An arginine flanked by greasy side chains is the signature of this site on an acyltransferase from Actinomycetes. It shares a strand with a tryptophan and a second arginine, and the binder facing them is an antibody Fv. Every structure and outcome here is a computed prediction, and none comes from a lab measurement.

Target: MFCTCSHAIGSESQRAGPATVQSIVVGDGAWVGARSILMPGSVVGTGTIVAAGSVVTGVCSANSLYAGVPARWVRDL

Starting design: VH: EVKLEESGGGLVQPGGSMKLSCVASGFTFSKLQMNWVRQSPEKGLEWVAEIAPKERNYGTHYAESVKGRFTISRDDSKSSVYLQMNNLRPEDTGIYYCTRETRIGFDYWGQGTLVTVSA VL: DIVLTQSPASLAVSLGQRATISCRASESLTIGGKKFLNWFQQKPGQPPKLLIYSASKLESGVPARFSGSGSGTDFSLNIHPMEEDDIAMYFCQQDYQPLRTFGGGTKLEIK

This is the structural model for those sequences.
């Protein structure tokens, strides 16, 4: 599953029902870089940037840059 | 006034061990990420290791060239960060800087401590 | 790893003139309107000192004769007018990836 910047995935449109699928949550104002992968159960916090080519496996705090495979905190914004 | 003061450098033989210390003052040490960055004529500036503050569970990460040999740690009660260096190689020779990390990056560096690894 | 290539390796500039130092990244450092490229100055016997962060924002206490610009993969540090106090090594650095990397440096001298 891919998430690219400026696509609908960079918004709250990624909700899934709890009974059959682990949801992906993307907070308001988040930016998901091109060719990034958001794994099931991932959370991208409000205002957070995920660098291009990252793999998000957990919770990214708000207002931060996350990058890498797996993505990890790089700095506050 | 912000201060970072490194110590513990010196001459060591290949395969040896050394522990660097950095004492901080003038800011809320426990809230900031700390890093070690080294500098050599051959490789220039290289980021070595990071340790997150308590709020990010003291998470640590290392440059690939030092992983498994170096361990970063901190003691918030002493406002100190440490770098334990084991199985040292000539390539590890350089000046080791302790840096703090804020929203604008590596905004304050210590004076550095020289580590020389030579037979 | 993101490779940062600085040019020139060495630069001599007359007092009062303009010095321009380039930094090229192996991949874009711009995302979401933000730029993850910083500039450092290092004088002999001293640690690096942060000059510019986010490509163009001056650190506190840095004279206005320093400026930064660029986006994507291409960035510049500009010093105008050149003063004697500006003799130093200059390094670009990226904080786009967790493995922060530095350029090879540019030695700036008075012509």
């Amino acid at each position: 599953m891919f998430c690219t910047c400026s696509h609908a995935i960079g918004s709250e449109s990624q909700r899934a029902g709890p009974a059959t699928v682990q949801s992906i949550v993307v907070g308001d104002g988040a930016w998901v870089g091109a060719r990034s992968i958001l794994m099931p159960g991932s959370v991208v916090g409000t205002g957070t940037i995920v660098a291009a080519g990252s793999v998000v496996t957990g919770v990214c705090s708000a207002n931060s840059l996350y990058a890498g495979v797996p993505a990890r905190w790089v700095r506050d914004l | 006034e912000v201060k970072l003061e490194e110590s513990g450098g010196g001459l060591v033989q290949p395969g040896g061990s050394m522990k660097l210390s950095c004492v901080a003052s003038g800011f809320t040490f426990s809230k900031l990420q700390m890093n070690w960055v080294r500098q050599s004529p051959e490789k220039g500036l290289e980021w070595v290791a990071e340790i997150a503050p308590k709020e990010r569970n003291y998470g640590t990460h290392y440059a690939e060239s030092v992983k498994g040999r170096f361990t970063i740690s901190r003691d918030d009660s002493k406002s100190s960060v440490y770098l334990q260096m084991n199985n040292l190689r000539p390539e590890d020779t350089g000046i080791y800087y302790c840096t703090r990390e804020t929203r604008i990056g590596f905004d304050y560096w210590g004076q550095g401590t020289l580590v020389t690894v030579s037979a | 790893d993101i490779v940062l290539t600085q040019s020139p390796a060495s630069l001599a500039v007359s007092l009062g003139q303009r010095a321009t130092i380039s930094c090229r990244a192996s991949e874009s450092l711009t995302i979401g309107g933000k730029k993850f490229l910083n500039w450092f100055q290092q004088k002999p016997g001293q640690p690096p000192k942060l000059l510019i962060y986010s490509a163009s924002k001056l650190e506190s206490g840095v004279p206005a004769r320093f400026s930064g610009s660029g986006s994507g993969t291409d960035f510049s540090l500009n010093i105008h007018p050149m003063e004697e106090d500006d003799i130093a090594m200059y390094f670009c650095q990226q904080d786009y990836q967790p493995l922060r990397t530095f350029g090879g440096g540019t030695k700036l001298e008075i012509k």

Binder residues carry H: or L: for the heavy or light chain, and target residues have no prefix. Numbering runs sequentially along each chain, not by an antibody scheme.

At the start, the heavy chain lies along the strand from R72 to D76. The light chain covers a hydrophobic patch that includes W31, I49, A51, L65 and L77, and both chains reach that signature arginine, R75. Each mutant is built on and compared with the best design so far, the incumbent.

The first mutant combines H:R56H, L:I31A, L:K34R and L:R100W, and the predicted call is better binding. In CDR-L3, L:R100 only grazed V74, whereas tryptophan packs against it, a plausible gain since valine offers nothing to a charge. H:H56 stays on W73, and L:A31 keeps W31 but gives up I49 and A51. L:R34 holds I49 and L77, though its charge comes near R75. No single mutation can take the credit, and all four carry forward.

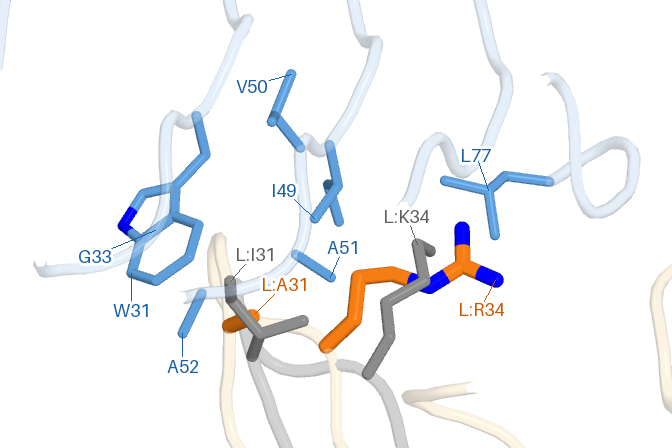
L:I31A and L:K34R near W31, I49, A51 and L77, with old side chains gray, new ones orange and target residues blue. Each close-up shows one of several predicted models, with close polar atoms joined by dashes; the text follows the consensus of the predictions, so the two can differ.

Bottom line on H:R103Y, L:G32F, L:Y96V and L:Q97R: far poorer predicted binding. In the incumbent, H:R103 touches R75, D76 and L77, L:G32 skims W31 and I49, and both L:Y96 and L:Q97 hydrogen-bond to the A52 backbone. The mutant cannot be placed reliably on the target, so there are no new contacts to explain the loss. The incumbent stays.

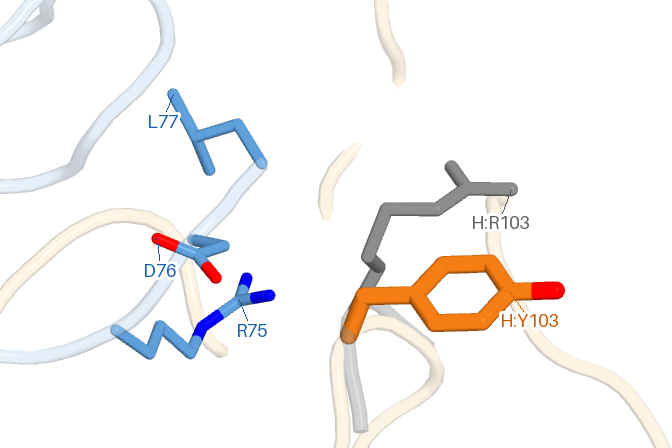
H:R103Y with R75, D76 and L77.

Under L:D95L, predicted affinity for the target goes up. This CDR-L3 aspartate formed a salt bridge with R75. Leucine still packs against the arginine and hydrogen-bonds to it through its own backbone, while H:E101 in CDR-H3 picks up the salt bridge and H:R103 loses its bond to R75. The likely logic is that leucine suits arginine's hydrocarbon stem while another residue handles the charge. This mutant becomes the incumbent.

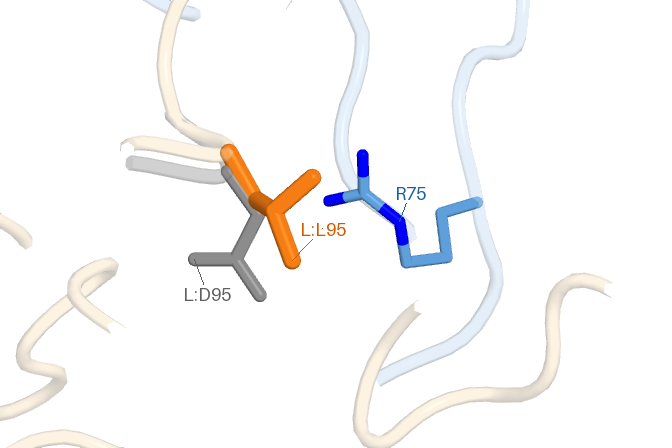
L:D95L beside R75.

Next is L:Y96L, and the computed verdict is neutral. Tyrosine rests on A51 and L65 and hydrogen-bonds to the A52 backbone, whereas leucine only brushes A51, L65 and A67. The contacts don't explain why losing so much costs so little, but the tyrosine appears dispensable in this setting. The incumbent keeps it.

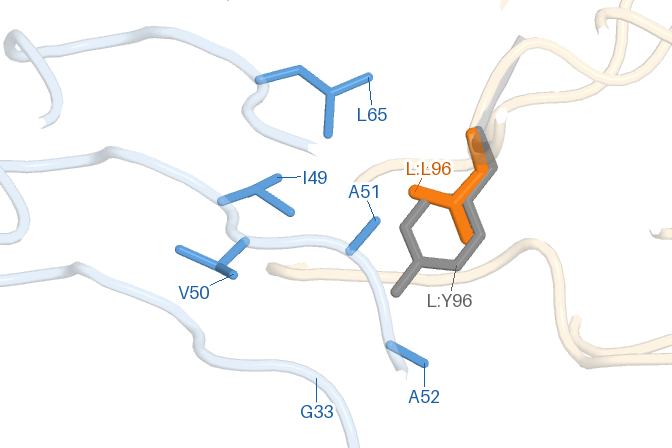
L:Y96L near A51, A52 and L65.

Here's my read on L:L95Q: a loss in predicted affinity. Glutamine keeps both the packing and the backbone hydrogen bond with R75, but H:E101 stops packing against that arginine and H:A52 comes off W73. Since glutamine is close to leucine in size, its polarity is the likelier problem. Leucine stays.

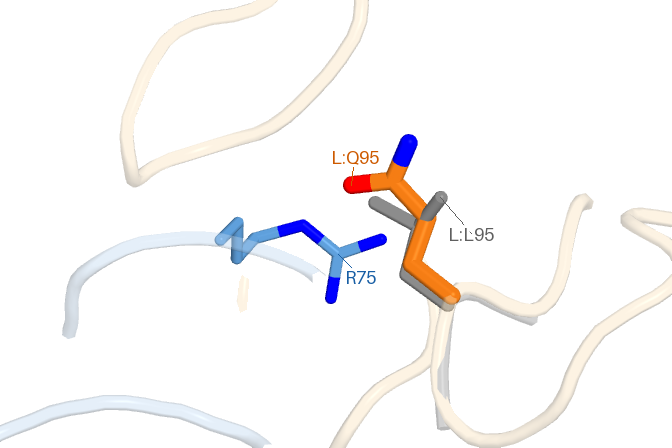
L:L95Q beside R75.

For L:R34K with L:L95D, the predicted call is much worse binding. Both mutations restore starting residues. In CDR-L1, lysine reaches I49 but loses L77. Aspartate regains its salt bridge with R75 and keeps the backbone hydrogen bond, yet those attractions fail to rescue the pair. Thinner hydrophobic cover at both positions may be the cause, and neither mutation is kept.

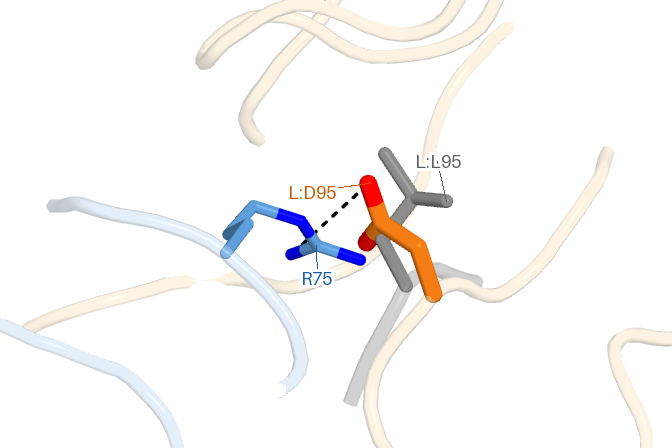
L:L95D beside R75.

The bottom line on H:A52Y plus L:L95F is poorer modelled binding. The CDR-H2 tyrosine keeps alanine's contact with W73, adds packing on V74 and hydrogen-bonds to the V74 backbone. Phenylalanine preserves leucine's contacts with R75. Around them, however, H:P53 leaves W73, H:H56 loses its hydrogen bond to W73, and H:E101 no longer packs against R75. The larger rings may be displacing their neighbors, and the incumbent stands.

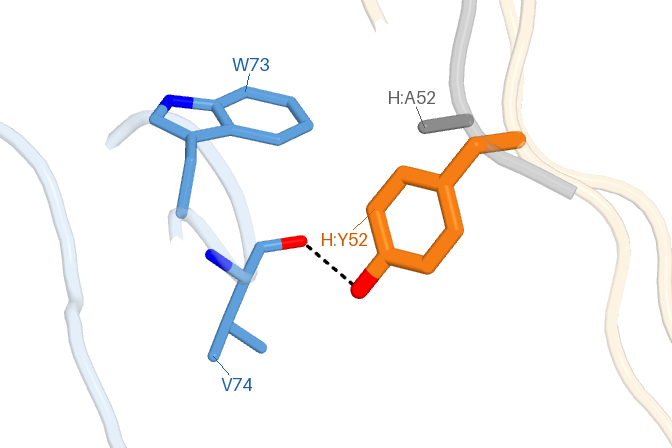
H:A52Y with W73 and V74.

Under H:Q33K, L:A31S, L:E59A and L:L95D, computed affinity goes down. In CDR-H1, lysine retains glutamine's contacts with W73 and the V74 backbone but brings positive charge near R72. L:S31 hydrogen-bonds to W31 where alanine packed, and position L:59 makes no lasting contact either way. Aspartate again forms a salt bridge with R75, while H:E101 loses its packing there. Giving up the leucine is a reasonable suspect, though four mutations blur the blame. All are dropped.

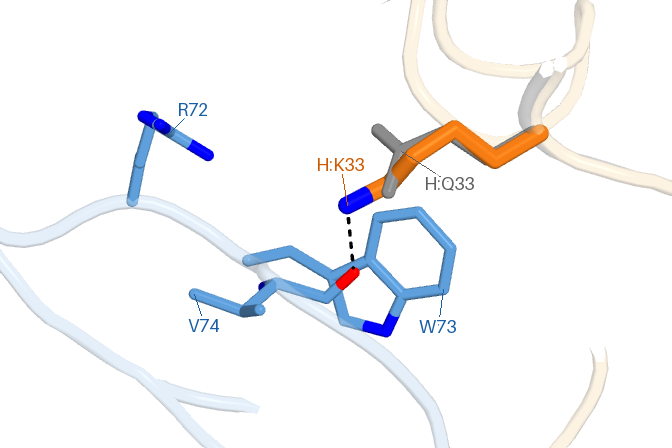
H:Q33K near R72, W73 and V74, with the old binder laid onto the new pose.

On H:E50L, the verdict is a predicted loss. This CDR-H2 glutamate forms a salt bridge with R72, and leucine finds no stable contact in its place. The framework residue H:H61 also loses its hydrogen bond and packing with R72. The same acid-to-leucine idea helped at R75, but here no other acid steps in, which probably accounts for the difference. Glutamate remains.

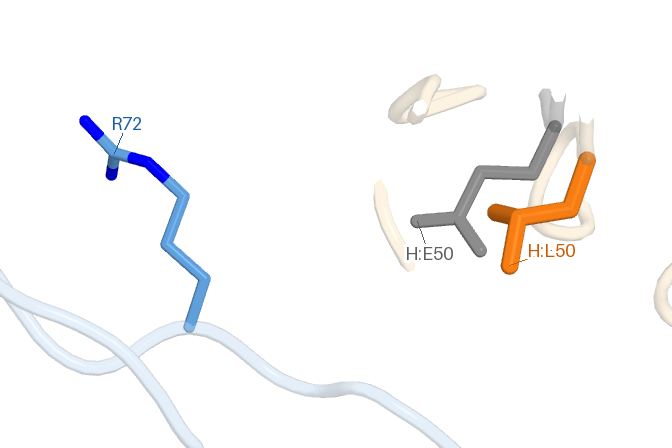
H:E50L beside R72.

My read on L:L95E is a large loss in expected affinity. Glutamate packs against R75 and forms a salt bridge with it, but gives up leucine's backbone hydrogen bond, even as H:R103 regains one. With H:E101 already paired to R75, a second acid may add too little to repay the cost of shedding its water. The incumbent is unchanged.

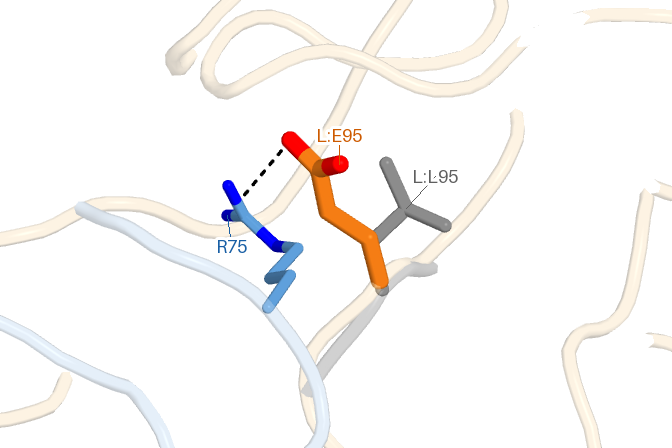
L:L95E beside R75.

For H:H56R, H:R103S, L:L95W and L:P98L, the computed call is far worse binding. The outgoing residues touch W73, L77, R75 and A67, respectively, so this mutant disturbs much of the interface at once. No trustworthy bound structure emerges, leaving the cause unresolved, and none of the four carries forward.

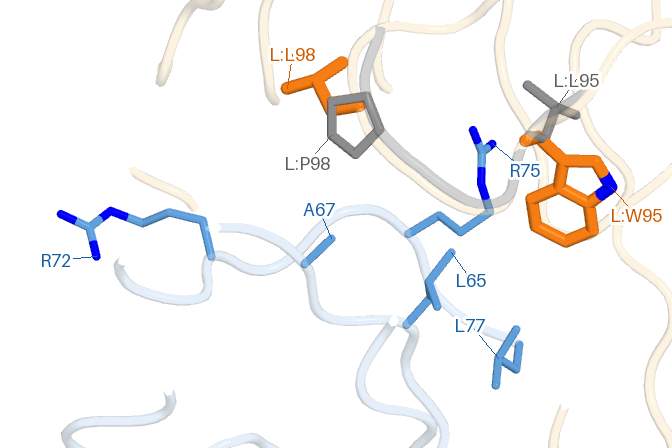
L:L95W and L:P98L with L65, A67, R72, R75 and L77.

Bottom line on H:Q33W with L:R34F: much poorer predicted binding. Phenylalanine keeps arginine's contacts with I49 and L77. Tryptophan still touches W73 but loses glutamine's hydrogen bond to the V74 backbone. The packing of H:A52 and the hydrogen bond from H:H56 also vanish at W73, as does H:E101's packing on R75. That pattern suggests a bulky ring fits badly at H:33, though the pair is never separated. The incumbent holds.

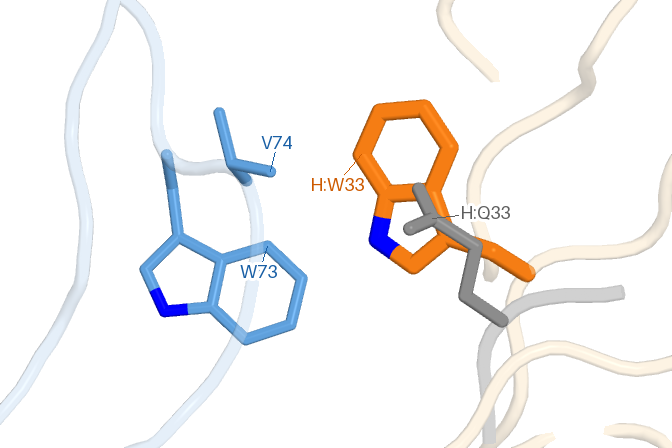
H:Q33W with W73 and V74.

Under H:H56Y, H:R103K, L:A31T and L:G32S, modelled affinity drops sharply. Tyrosine lies against W73 without histidine's hydrogen bond, and H:K103 touches D76 where arginine touched L77. In CDR-L1, threonine and serine each pack against both W31 and I49. Those added contacts bring hydroxyl groups to a greasy surface, which may be a poor bargain, but nothing clearly explains a drop this large. The mutant is set aside.

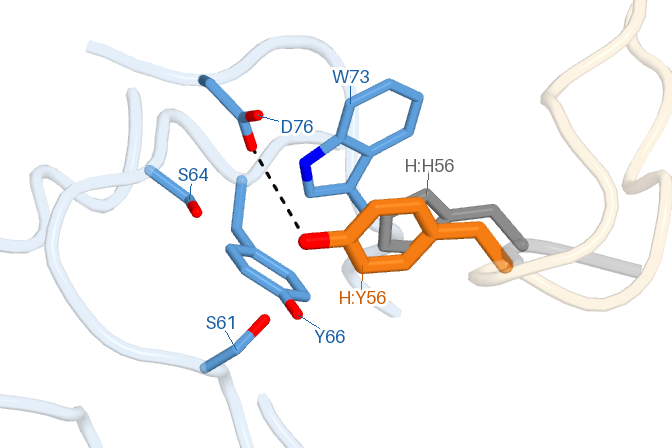
H:H56Y near S61, S64, Y66, W73 and D76.

Next come H:Q33K and H:E55K, and the verdict is a predicted gain. H:K33 keeps the hydrogen bond to the V74 backbone, stops packing on W73 and sits near the like charges of R72 and R75. Position H:55 in CDR-H2 has no persistent contact before or after, and L:Q97 loses its bond to the A52 backbone. These contacts do not explain the improvement, and neither lysine is tested alone. Both enter the new incumbent.

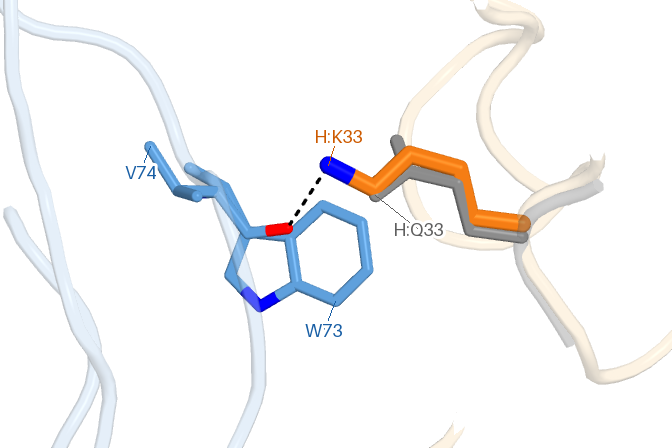
H:Q33K with W73 and V74.

Here's my read on L:Y96F with L:P98K: a large loss in predicted affinity. Phenylalanine stays on A51 and L65 but lacks the hydroxyl to bond with A52, and lysine abandons proline's contact with A67. The neutral result for L:Y96L points suspicion at the loss of proline. However, L:Q97 still bonded to A52 in that mutant, so the hydroxyl may matter more now. Neither mutation is kept.

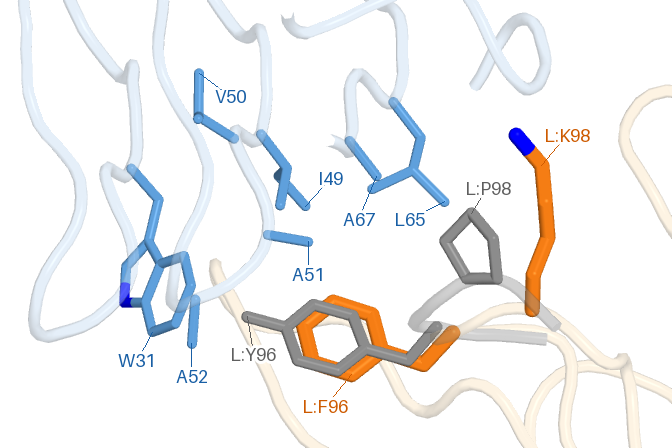
L:Y96F and L:P98K near A51, A52, L65 and A67.

The best design overall is the incumbent carrying H:Q33K, H:E55K, H:R56H, L:I31A, L:K34R, L:D95L and L:R100W. It is predicted to bind far better than the start, and its interface is modelled with confidence.

Final design: VH: EVKLEESGGGLVQPGGSMKLSCVASGFTFSKLKMNWVRQSPEKGLEWVAEIAPKKHNYGTHYAESVKGRFTISRDDSKSSVYLQMNNLRPEDTGIYYCTRETRIGFDYWGQGTLVTVSA VL: DIVLTQSPASLAVSLGQRATISCRASESLTAGGRKFLNWFQQKPGQPPKLLIYSASKLESGVPARFSGSGSGTDFSLNIHPMEEDDIAMYFCQQLYQPLWTFGGGTKLEIK

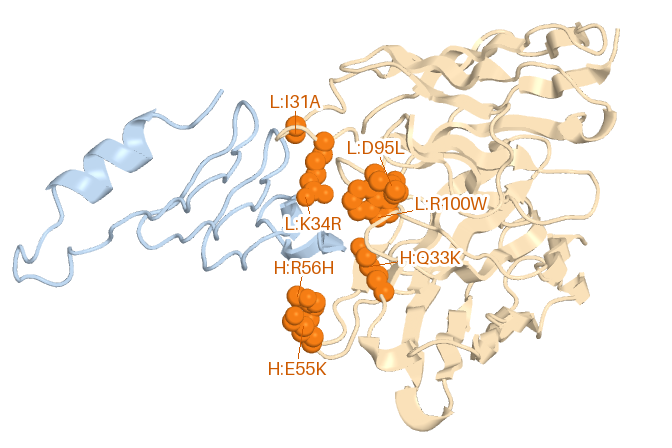
The whole final complex, with the target pale blue, the binder pale orange and side chains that differ from the start as orange spheres.

So what does this target want? The clearest lesson from the predictions is that its two arginines call for different handling. At R72 they favor an acid at H:50, backed by H:H61. At R75 they favor leucine at L:95 for packing, with H:E101 supplying the opposite charge.

The remaining preferences rest largely on combined mutations and are less certain. Along the strand, the predictions favor a slender hydrogen-bond donor at H:33 for the V74 backbone, compact H:A52, H:P53 and H:H56 around W73, and tryptophan at L:100 against V74. Over the hydrophobic patch, the favored design sets small L:A31 on W31, long L:R34 and aromatic L:F36 across I49 and L77, and L:P98 on A67. Position L:96 accepts leucine as well as tyrosine in the one setting tested.

The predictions argue against polar or acidic side chains at L:95, against removing R72's acidic partner and, more tentatively, against bulky rings at H:33, H:52 or L:95. An added salt bridge or hydrogen bond is no promise of better predicted binding here, so weigh each against the packing it replaces.